Reading an Interface Through Mutations: A Nanobody Against the Thioesterase YigI

The target was YigI, a bacterial medium/long-chain acyl-CoA thioesterase, an enzyme that cuts fatty acyl chains from coenzyme A. The binder was a nanobody, a single antibody domain that makes contact mainly through three loops, CDR1 to CDR3. Residues are numbered sequentially along each chain shown. Every structure and every outcome below was computed, not measured, so whether any of these designs really binds is unknown.

Target sequence: MQLELTQERLDFLEKDFRRGFIEFCGFEVLKAGKGIFASTLKIGDNHKTQDNFIHAGVIATMSDHTAGYAAYTLVPDRKRILSIEFKINFLKPAYGHALRCSSEIISQGKQIIVAQSTVFDIRDTHEKMVSRSTITLMVIDAAKLETKN

Starting design: QVQLVESGGGLVQAGGSLTLSCVASGRTFGILVMGWFRQAPGKEREFVAAINWLIDSTNYADSVKGRFTISRDDAKNTVYLQMNSLKPEETAVYYCAAVRGVFLSESPEGYSYWGQGTQVTVSS

A model of the two together, with the target as the first chain:
Amino acid sequence: MQLELTQERLDFLEKDFRRGFIEFCGFEVLKAGKGIFASTLKIGDNHKTQDNFIHAGVIATMSDHTAGYAAYTLVPDRKRILSIEFKINFLKPAYGHALRCSSEIISQGKQIIVAQSTVFDIRDTHEKMVSRSTITLMVIDAAKLETKN
Amino acid sequence: QVQLVESGGGLVQAGGSLTLSCVASGRTFGILVMGWFRQAPGKEREFVAAINWLIDSTNYADSVKGRFTISRDDAKNTVYLQMNSLKPEETAVYYCAAVRGVFLSESPEGYSYWGQGTQVTVSS
């Protein structure tokens, strides 16, 4: 049985994307659709290394989080998506004004989803691919993630 | 759906100033490029100015450089066009335009959403 992606679900995911650490970092939604998600980040000083490059941790976080939300478009709201592992290749240095991440689902099983994320360094009039990653994600019931506060 | 609503048009004497506003509402996520076009009677819609807030870039038609300033208030999803030293030939309907994307365009085809326009009349 295929889950139908409603506009109400998309609106929720757009708002839910920007919570906690992600909001602190400044990531924003660019696009959301069935099995796809895209995000942007306006670069500020807090995203940079001592050498004025965009920190690899920023790119890794963006890749992982955006992929997770691409997977959220394929599951009902009672499910949660957890990252199991990912491999990221940093292809070129990033030093532009912003980043754009595009994530898409490559494969969906009952419990395992595989996604790909590509991050682009946004320069004045063009962009350059700076990383590509594959993310393995697990689907679990939200009830199994309730924690003791 | 994104809705764009212009305001601030009106009658002004040549050499005067006017500020246009455009408020975006609806599903505004990813609307990172907004701009202004104008259309005088009997003419094609022409580019005036655009802003990309993601990378803090702006672009202006040659005819308005130095006199017009585009700016954005991210908190209000509002774009402003400050028009100084207005000339009679700038009488037109001014349209707000927007697109979901990361690069600006000087072509109307680069924009997906349009306002209904606001009339600016510059008298001599």

In the starting model, all three loops touched the target. In CDR1, binder R27 formed salt bridges with target D11 and E14, F29 packed against E14 and V29, and G30 paired backbone to backbone with V29. In CDR2, L54 lay against T40, K42 and A98, I55 met H97 and D124, and D56 formed a salt bridge with K42. In CDR3, V102 touched R100, and F103 covered I122, T125, H126 and E127. Each design below changed one or two residues of the baseline, meaning the best design up to that point.

1. The first design carried G30->A in CDR1 and F103->I in CDR3. The target was predicted to associate far less readily with it than with the baseline, which stayed as it was. G30 had paired with the backbone of target V29; A30 lost that pairing and packed on L30 instead. F103 had spanned four target residues, and I103 kept only I122 and E127. The smaller side chain probably covered too little, but the two mutations came together, so neither can be blamed alone.

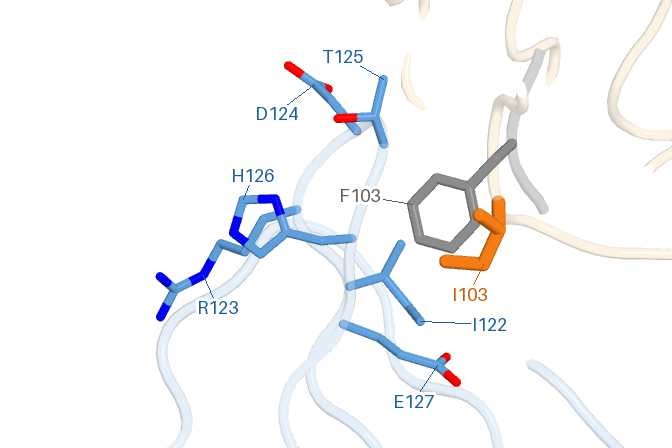
Close-up of F103->I, with the old side chain gray, the new one orange and target residues I122 to E127 blue. In every panel, a dashed line is a polar contact in that particular model; some don't hold up in repeat predictions, and the text doesn't count them.

2. Next came R27->M in CDR1 with V102->S in CDR3. Introducing this pair sharply decreased the binder's predicted affinity for the target, and the baseline was kept. R27 had held target D11 and E14 by charge, and V102 had packed on R100. Neither new residue could be placed with confidence. Methionine cannot form a salt bridge and serine offers little greasy surface, which may have contributed, though the pair cannot be separated.

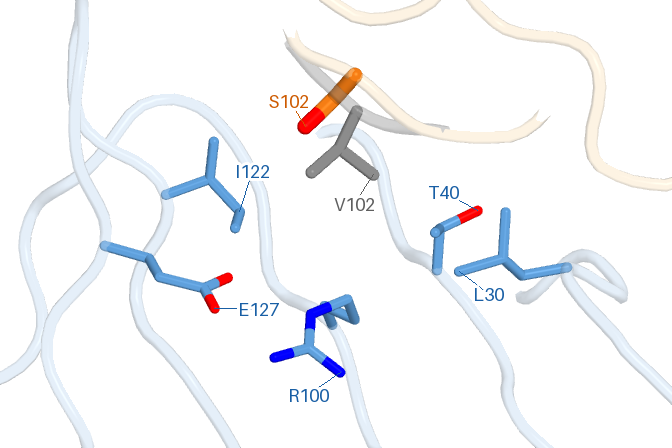
Close-up of V102->S, laid onto the earlier design's pose, near target residues L30, T40, R100, I122 and E127.

3. Here the only mutation was F103->T in CDR3. Carrying it, the binder was expected to attach to the target much less firmly, so the baseline did not change. The phenylalanine had packed on target I122, T125, H126 and E127, whereas the threonine had no reliable position in the model. Threonine is smaller and more polar, so it probably could not replace that broad nonpolar contact. With a single mutation, the predicted loss belongs to this position.

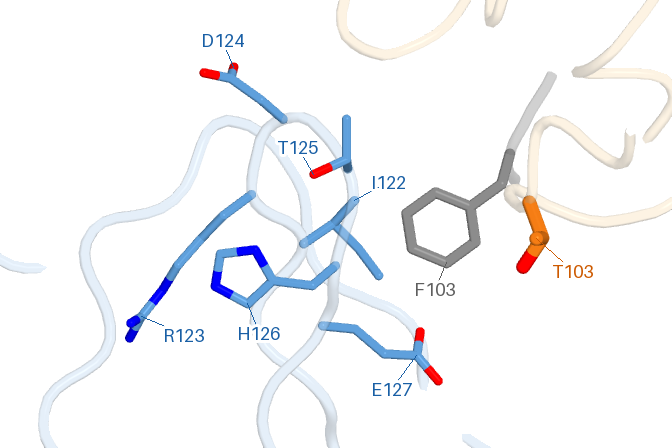
Close-up of F103->T beside target residues I122, R123, D124, T125, H126 and E127.

4. It was through L32->N, in CDR1, that the binder was modified, and its predicted affinity for the target rose. This design became the new baseline. L32 had only grazed target L30 and T40, and N32 grazed L30 alone, so the contacts do not explain the gain. One possible reason is that a polar side chain suits a spot where a greasy one finds so little to pack against.

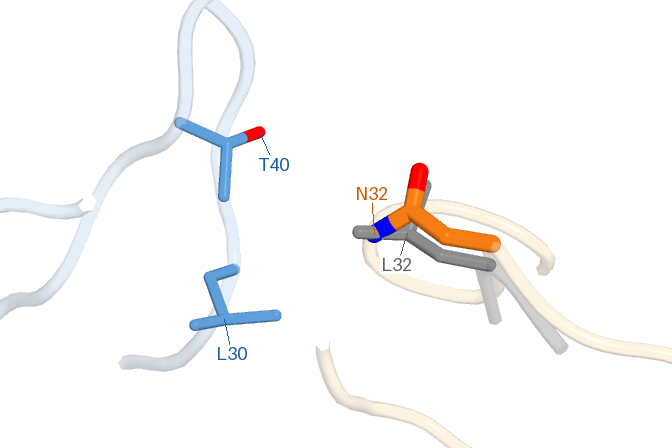
Close-up of L32->N near target residues L30 and T40.

5. The next mutation was L54->M in CDR2. The target was predicted to associate less readily with this design than with the baseline, and N32 remained the latest change carried forward. Both side chains packed on the same target residues, T40, K42 and A98, so the contact list cannot account for the drop. Methionine is longer and more flexible than leucine, and it may have filled the same space less well.

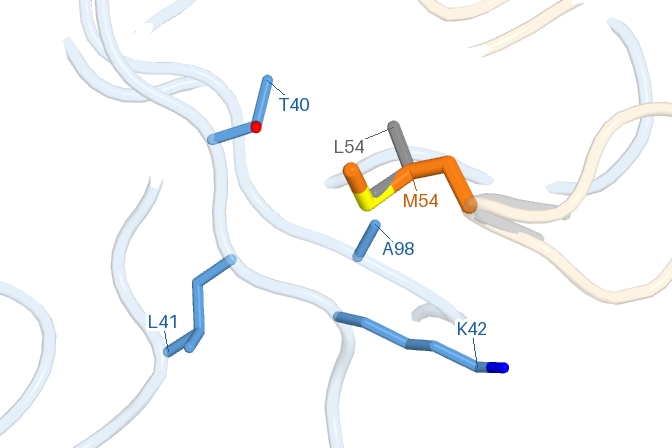
Close-up of L54->M against target residues T40, L41, K42 and A98.

6. This design replaced a charged CDR1 residue with a greasy one, R27->I. Introducing it left the binder's predicted affinity for the target about the same, and the baseline kept its arginine. R27 had packed on target Q7 and formed salt bridges with D11 and E14; I27 kept only the contact with Q7. The salt bridges therefore seem to have added little overall in this model, perhaps because charged groups must give up water to pair.

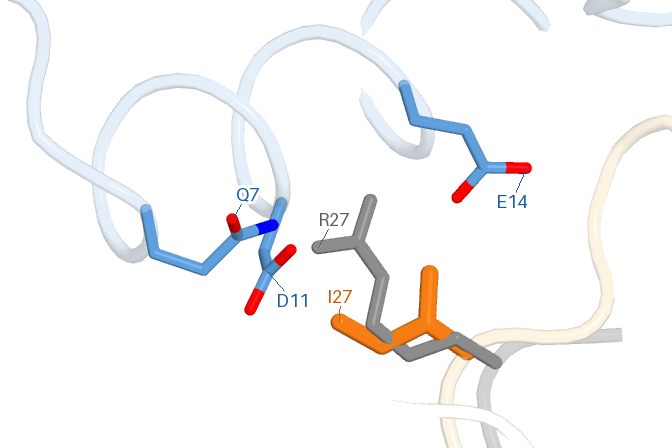
Close-up of R27->I near target residues Q7, D11 and E14.

7. Two aromatic positions changed together, F29->Y in CDR1 and F103->L in CDR3. Carrying both, the binder was predicted to attach to the target more firmly, and the pair entered the baseline. Y29 kept F29's contacts with target E14 and V29 and added L30. L103 gave up I122 and E127 but held T125 and H126. Binder R100 now packed on L30, while R27 lost its salt bridge with E14. Leucine's smaller bulk may have left more room for its neighbors, but the gain belongs to the pair.

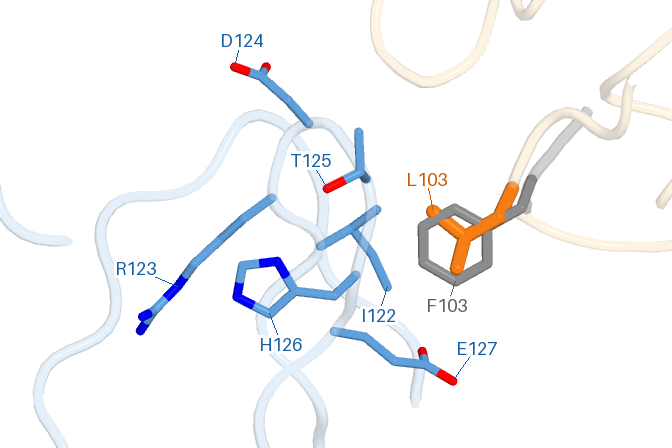
Close-up of F103->L beside target residues I122, R123, D124, T125, H126 and E127.

8. It was through L104->I and S107->P, both in CDR3, that the binder was modified, and its predicted affinity for the target rose. Both mutations joined the baseline. Neither position had a steady target contact before or after, and the one listed gain was R100 packing on target K31. Proline restricts the backbone, so a steadier loop is one possible reason. The contacts do not settle it, and the two effects were not separated.

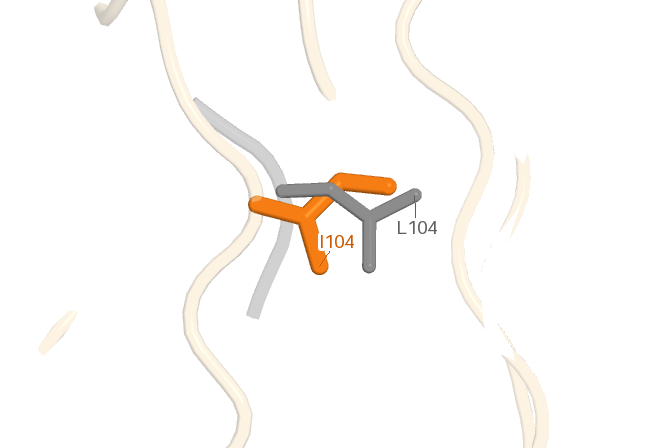
Close-up of L104->I, with no target residue near enough to be drawn.

9. The next design combined Y29->K in CDR1 with R100->A in CDR3. The target was predicted to associate far less readily with it than with the baseline, which was retained. Y29 had packed on target E14, V29 and L30; K29 instead sat close to R18, which carries the same positive charge. A100 lost R100's contacts with L30 and K31, and the backbone pairing of G30 with V29 also vanished. R27 regained its salt bridge with E14, and L103 reached E127. Repulsion between like charges probably contributed, but the share of each mutation is unknown.

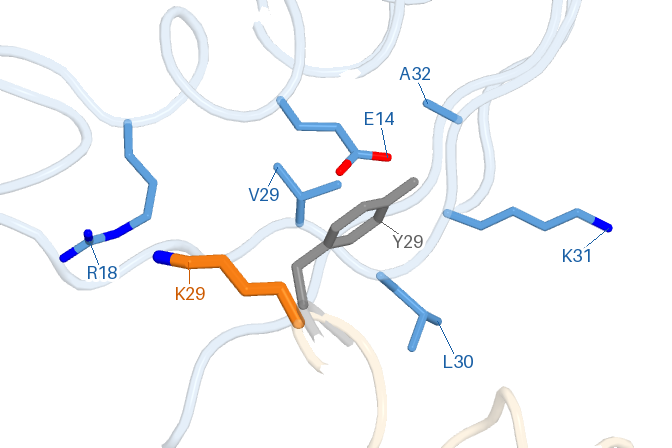
Close-up of Y29->K near target residues E14, R18, V29, L30, K31 and A32.

10. A single CDR3 mutation followed, V102->A. Introducing it decreased the binder's predicted affinity for the target, and valine stayed in the baseline. V102 had packed on target R100 and I122, but A102 reached only I122. L103 gained contact with E127, while R27 no longer packed on D11. The likely reason is size: alanine offers less nonpolar surface than valine.

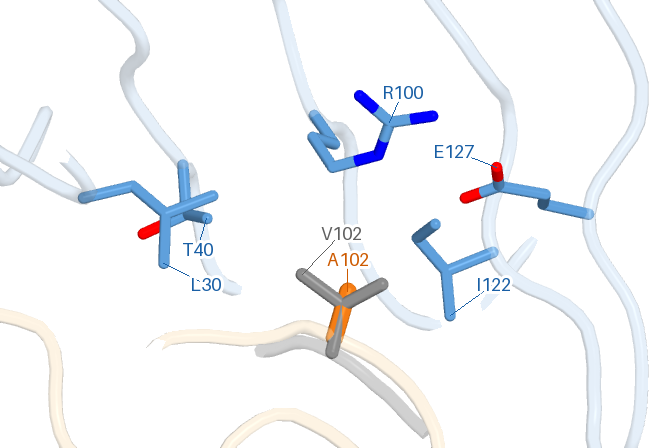
Close-up of V102->A near target residues L30, T40, R100, I122 and E127.

11. This design restored both original aromatics, Y29->F and L103->F. Carrying them, the binder was expected to attach to the target less firmly, so the baseline kept Y29 and L103. F29 touched the same target residues as Y29. F103 regained I122 and E127 while keeping T125 and H126. Elsewhere, R27 lost D11, I55 lost D124 and R100 lost L30. The larger ring at 103 may have disturbed its surroundings, although this pair alone cannot show which mutation mattered.

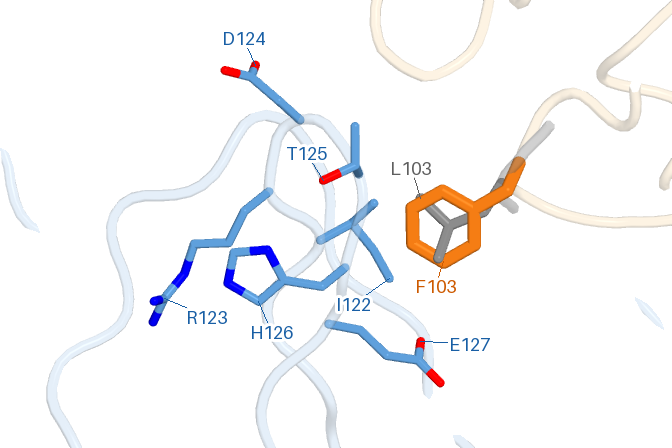
Close-up of L103->F beside target residues I122, R123, D124, T125, H126 and E127.

12. It was through N32->L in CDR1 and L103->H in CDR3 that the binder was modified, and its predicted affinity for the target fell sharply. The baseline was unchanged. L32 again only grazed target L30 and T40. H103 lost T125, though it packed on H126 and E127 and formed a hydrogen bond with E127. Histidine is more polar than leucine, so that bond may not have repaid the lost greasy contact. The two contributions remain entangled.

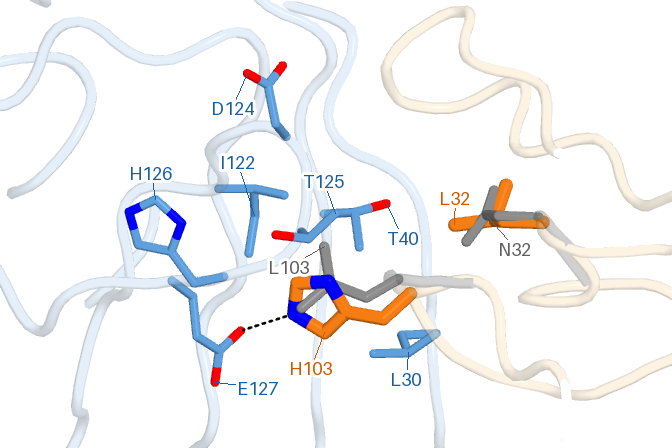
Close-up of L103->H and N32->L, with target residues L30, T40, I122, D124, T125, H126 and E127.

13. Here L103->F was made alone. The target was predicted to associate less readily with this design than with the baseline, and leucine was kept. F103 touched more of the target than L103 had, adding I122 and E127 to T125 and H126. Yet R100 lost L30 and K31, and V102 lost I122. The bulky ring probably gained its contacts at its neighbors' expense. This isolates the preference for leucine over phenylalanine in this baseline.

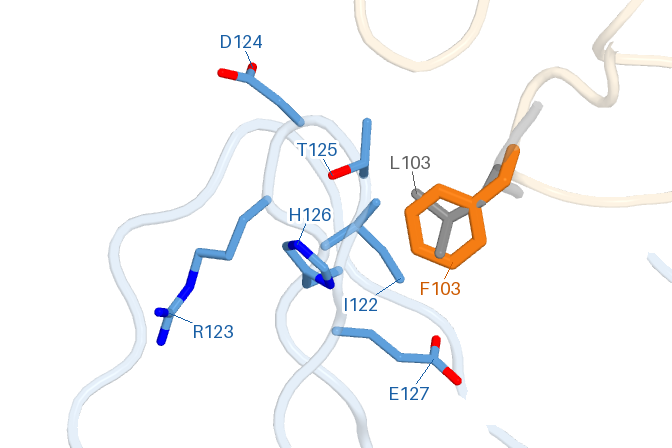
Close-up of L103->F, made alone, beside target residues I122, R123, D124, T125, H126 and E127.

14. Two neighbors in CDR1 changed, Y29->F and G30->S. Introducing them sharply decreased the binder's predicted affinity for the target, and the baseline stood. F29 kept only target E14, losing V29 and L30. S30 replaced the backbone pairing with a hydrogen bond from its side chain to the backbone of V29, and it packed on L30. R27 regained its salt bridge with E14 but lost Q7 and D11, and R100 lost L30. Glycine has no side chain, so adding one may have upset the close backbone fit.

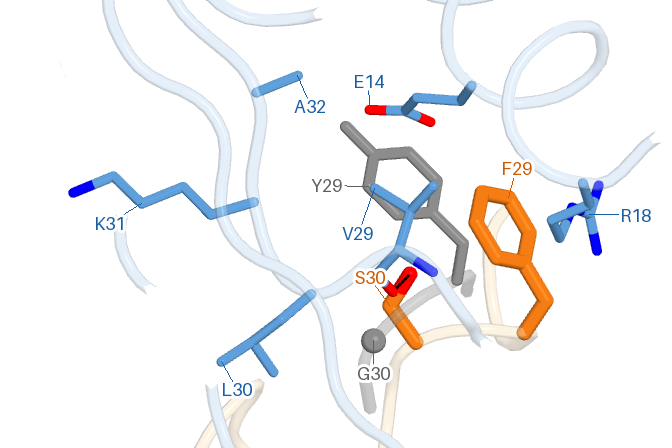
Close-up of Y29->F and G30->S near target residues E14, R18, V29, L30, K31 and A32.

15. The same glycine changed again, G30->K, together with G101->T in CDR3. Carrying both, the binder was predicted to attach to the target much less firmly, and both glycines were retained. K30 formed a salt bridge with target D11 but gave up the backbone pairing with V29. T101, like G101, barely met L30. R100 shifted to E14 and V29, while R27 lost Q7 and D11 and Y29 lost E14. The new charge pair probably did not make up for the rearranged contacts.

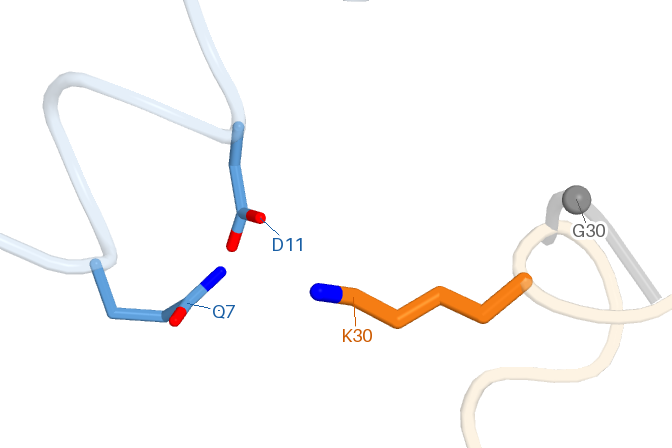
Close-up of G30->K near target residues Q7 and D11, with the old binder laid onto the new pose.

16. It was through Y29->N in CDR1 and I55->V in CDR2 that the binder was modified, and its predicted affinity for the target fell. The baseline stayed. N29 only brushed target E14, V29 and L30, where Y29 had packed. V55 kept H97 and I122 but lost D124. R27 also lost D11, and G30 lost its pairing with V29. Both new side chains are smaller, which plausibly weakened the packing, but the pair hides their separate effects.

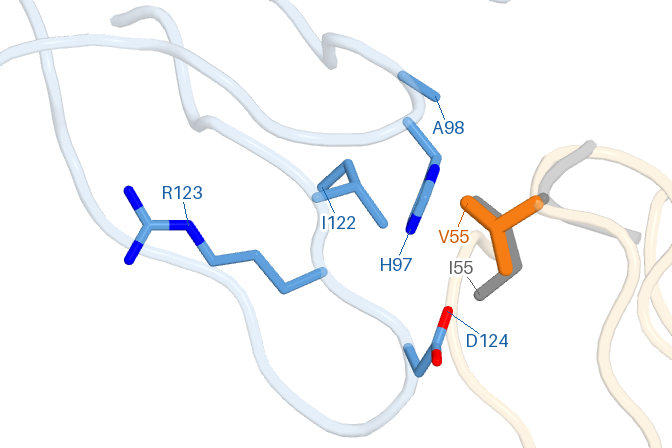
Close-up of I55->V near target residues H97, A98, I122, R123 and D124.

17. This design paired L54->S in CDR2 with L103->I in CDR3. The target was predicted to associate far less readily with it than with the baseline, which kept both leucines. L54 had packed on target T40, K42 and A98, and L103 on T125 and H126. Neither replacement settled into a dependable position. Serine is small and polar, a poor substitute for leucine's greasy surface, but the effect of isoleucine was not isolated.

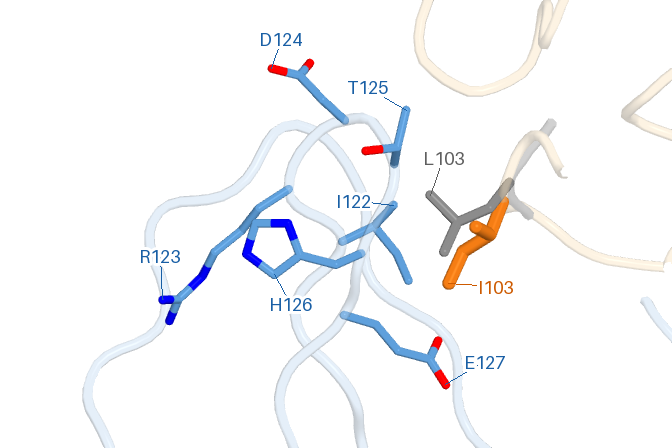
Close-up of L103->I beside target residues I122, R123, D124, T125, H126 and E127.

The overall best was therefore the baseline set by the eighth design, carrying F29->Y, L32->N, F103->L, L104->I and S107->P. It was predicted to bind far better than the starting design.

Final design: QVQLVESGGGLVQAGGSLTLSCVASGRTYGINVMGWFRQAPGKEREFVAAINWLIDSTNYADSVKGRFTISRDDAKNTVYLQMNSLKPEETAVYYCAAVRGVLISEPPEGYSYWGQGTQVTVSS

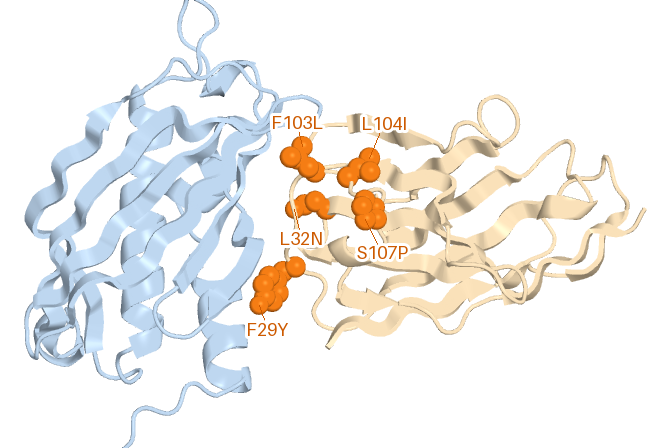
The whole final complex, with the target pale blue, the binder pale orange and the side chains that differ from the start shown as orange spheres.

What does this target want from a binder? The predictions favor a mostly greasy contact surface, closely fitted. At 103, leucine was preferred over phenylalanine, even though the ring touched more residues, so a longer contact list is not always better. Threonine failed there in the model, and histidine and isoleucine appeared only in poorly ranked pairs. At 54, leucine was favored over methionine, and at 102, valine over alanine; serine at either position came only in poorly ranked pairs.

In CDR1, the predictions favor keeping G30, whose backbone pairs with target V29. Alanine, serine and lysine there all ranked far worse, though always beside another mutation. Tyrosine at 29 looks suitable, and a positive charge near target R18 looks risky, but neither point was isolated. Asparagine was favored over leucine at 32, where contact is slight.

Charge needs more care. R27 faces the acidic D11 and E14, yet isoleucine did about as well in an earlier baseline. D56 forms a salt bridge with target K42, but was never varied. R100 packs on L30 and K31, and I55 on H97, I122 and D124; both seem worth keeping, though they were changed only in pairs. Finally, I104 and P107 helped as a pair without steady contacts of their own, a reminder that residues away from the interface can matter too.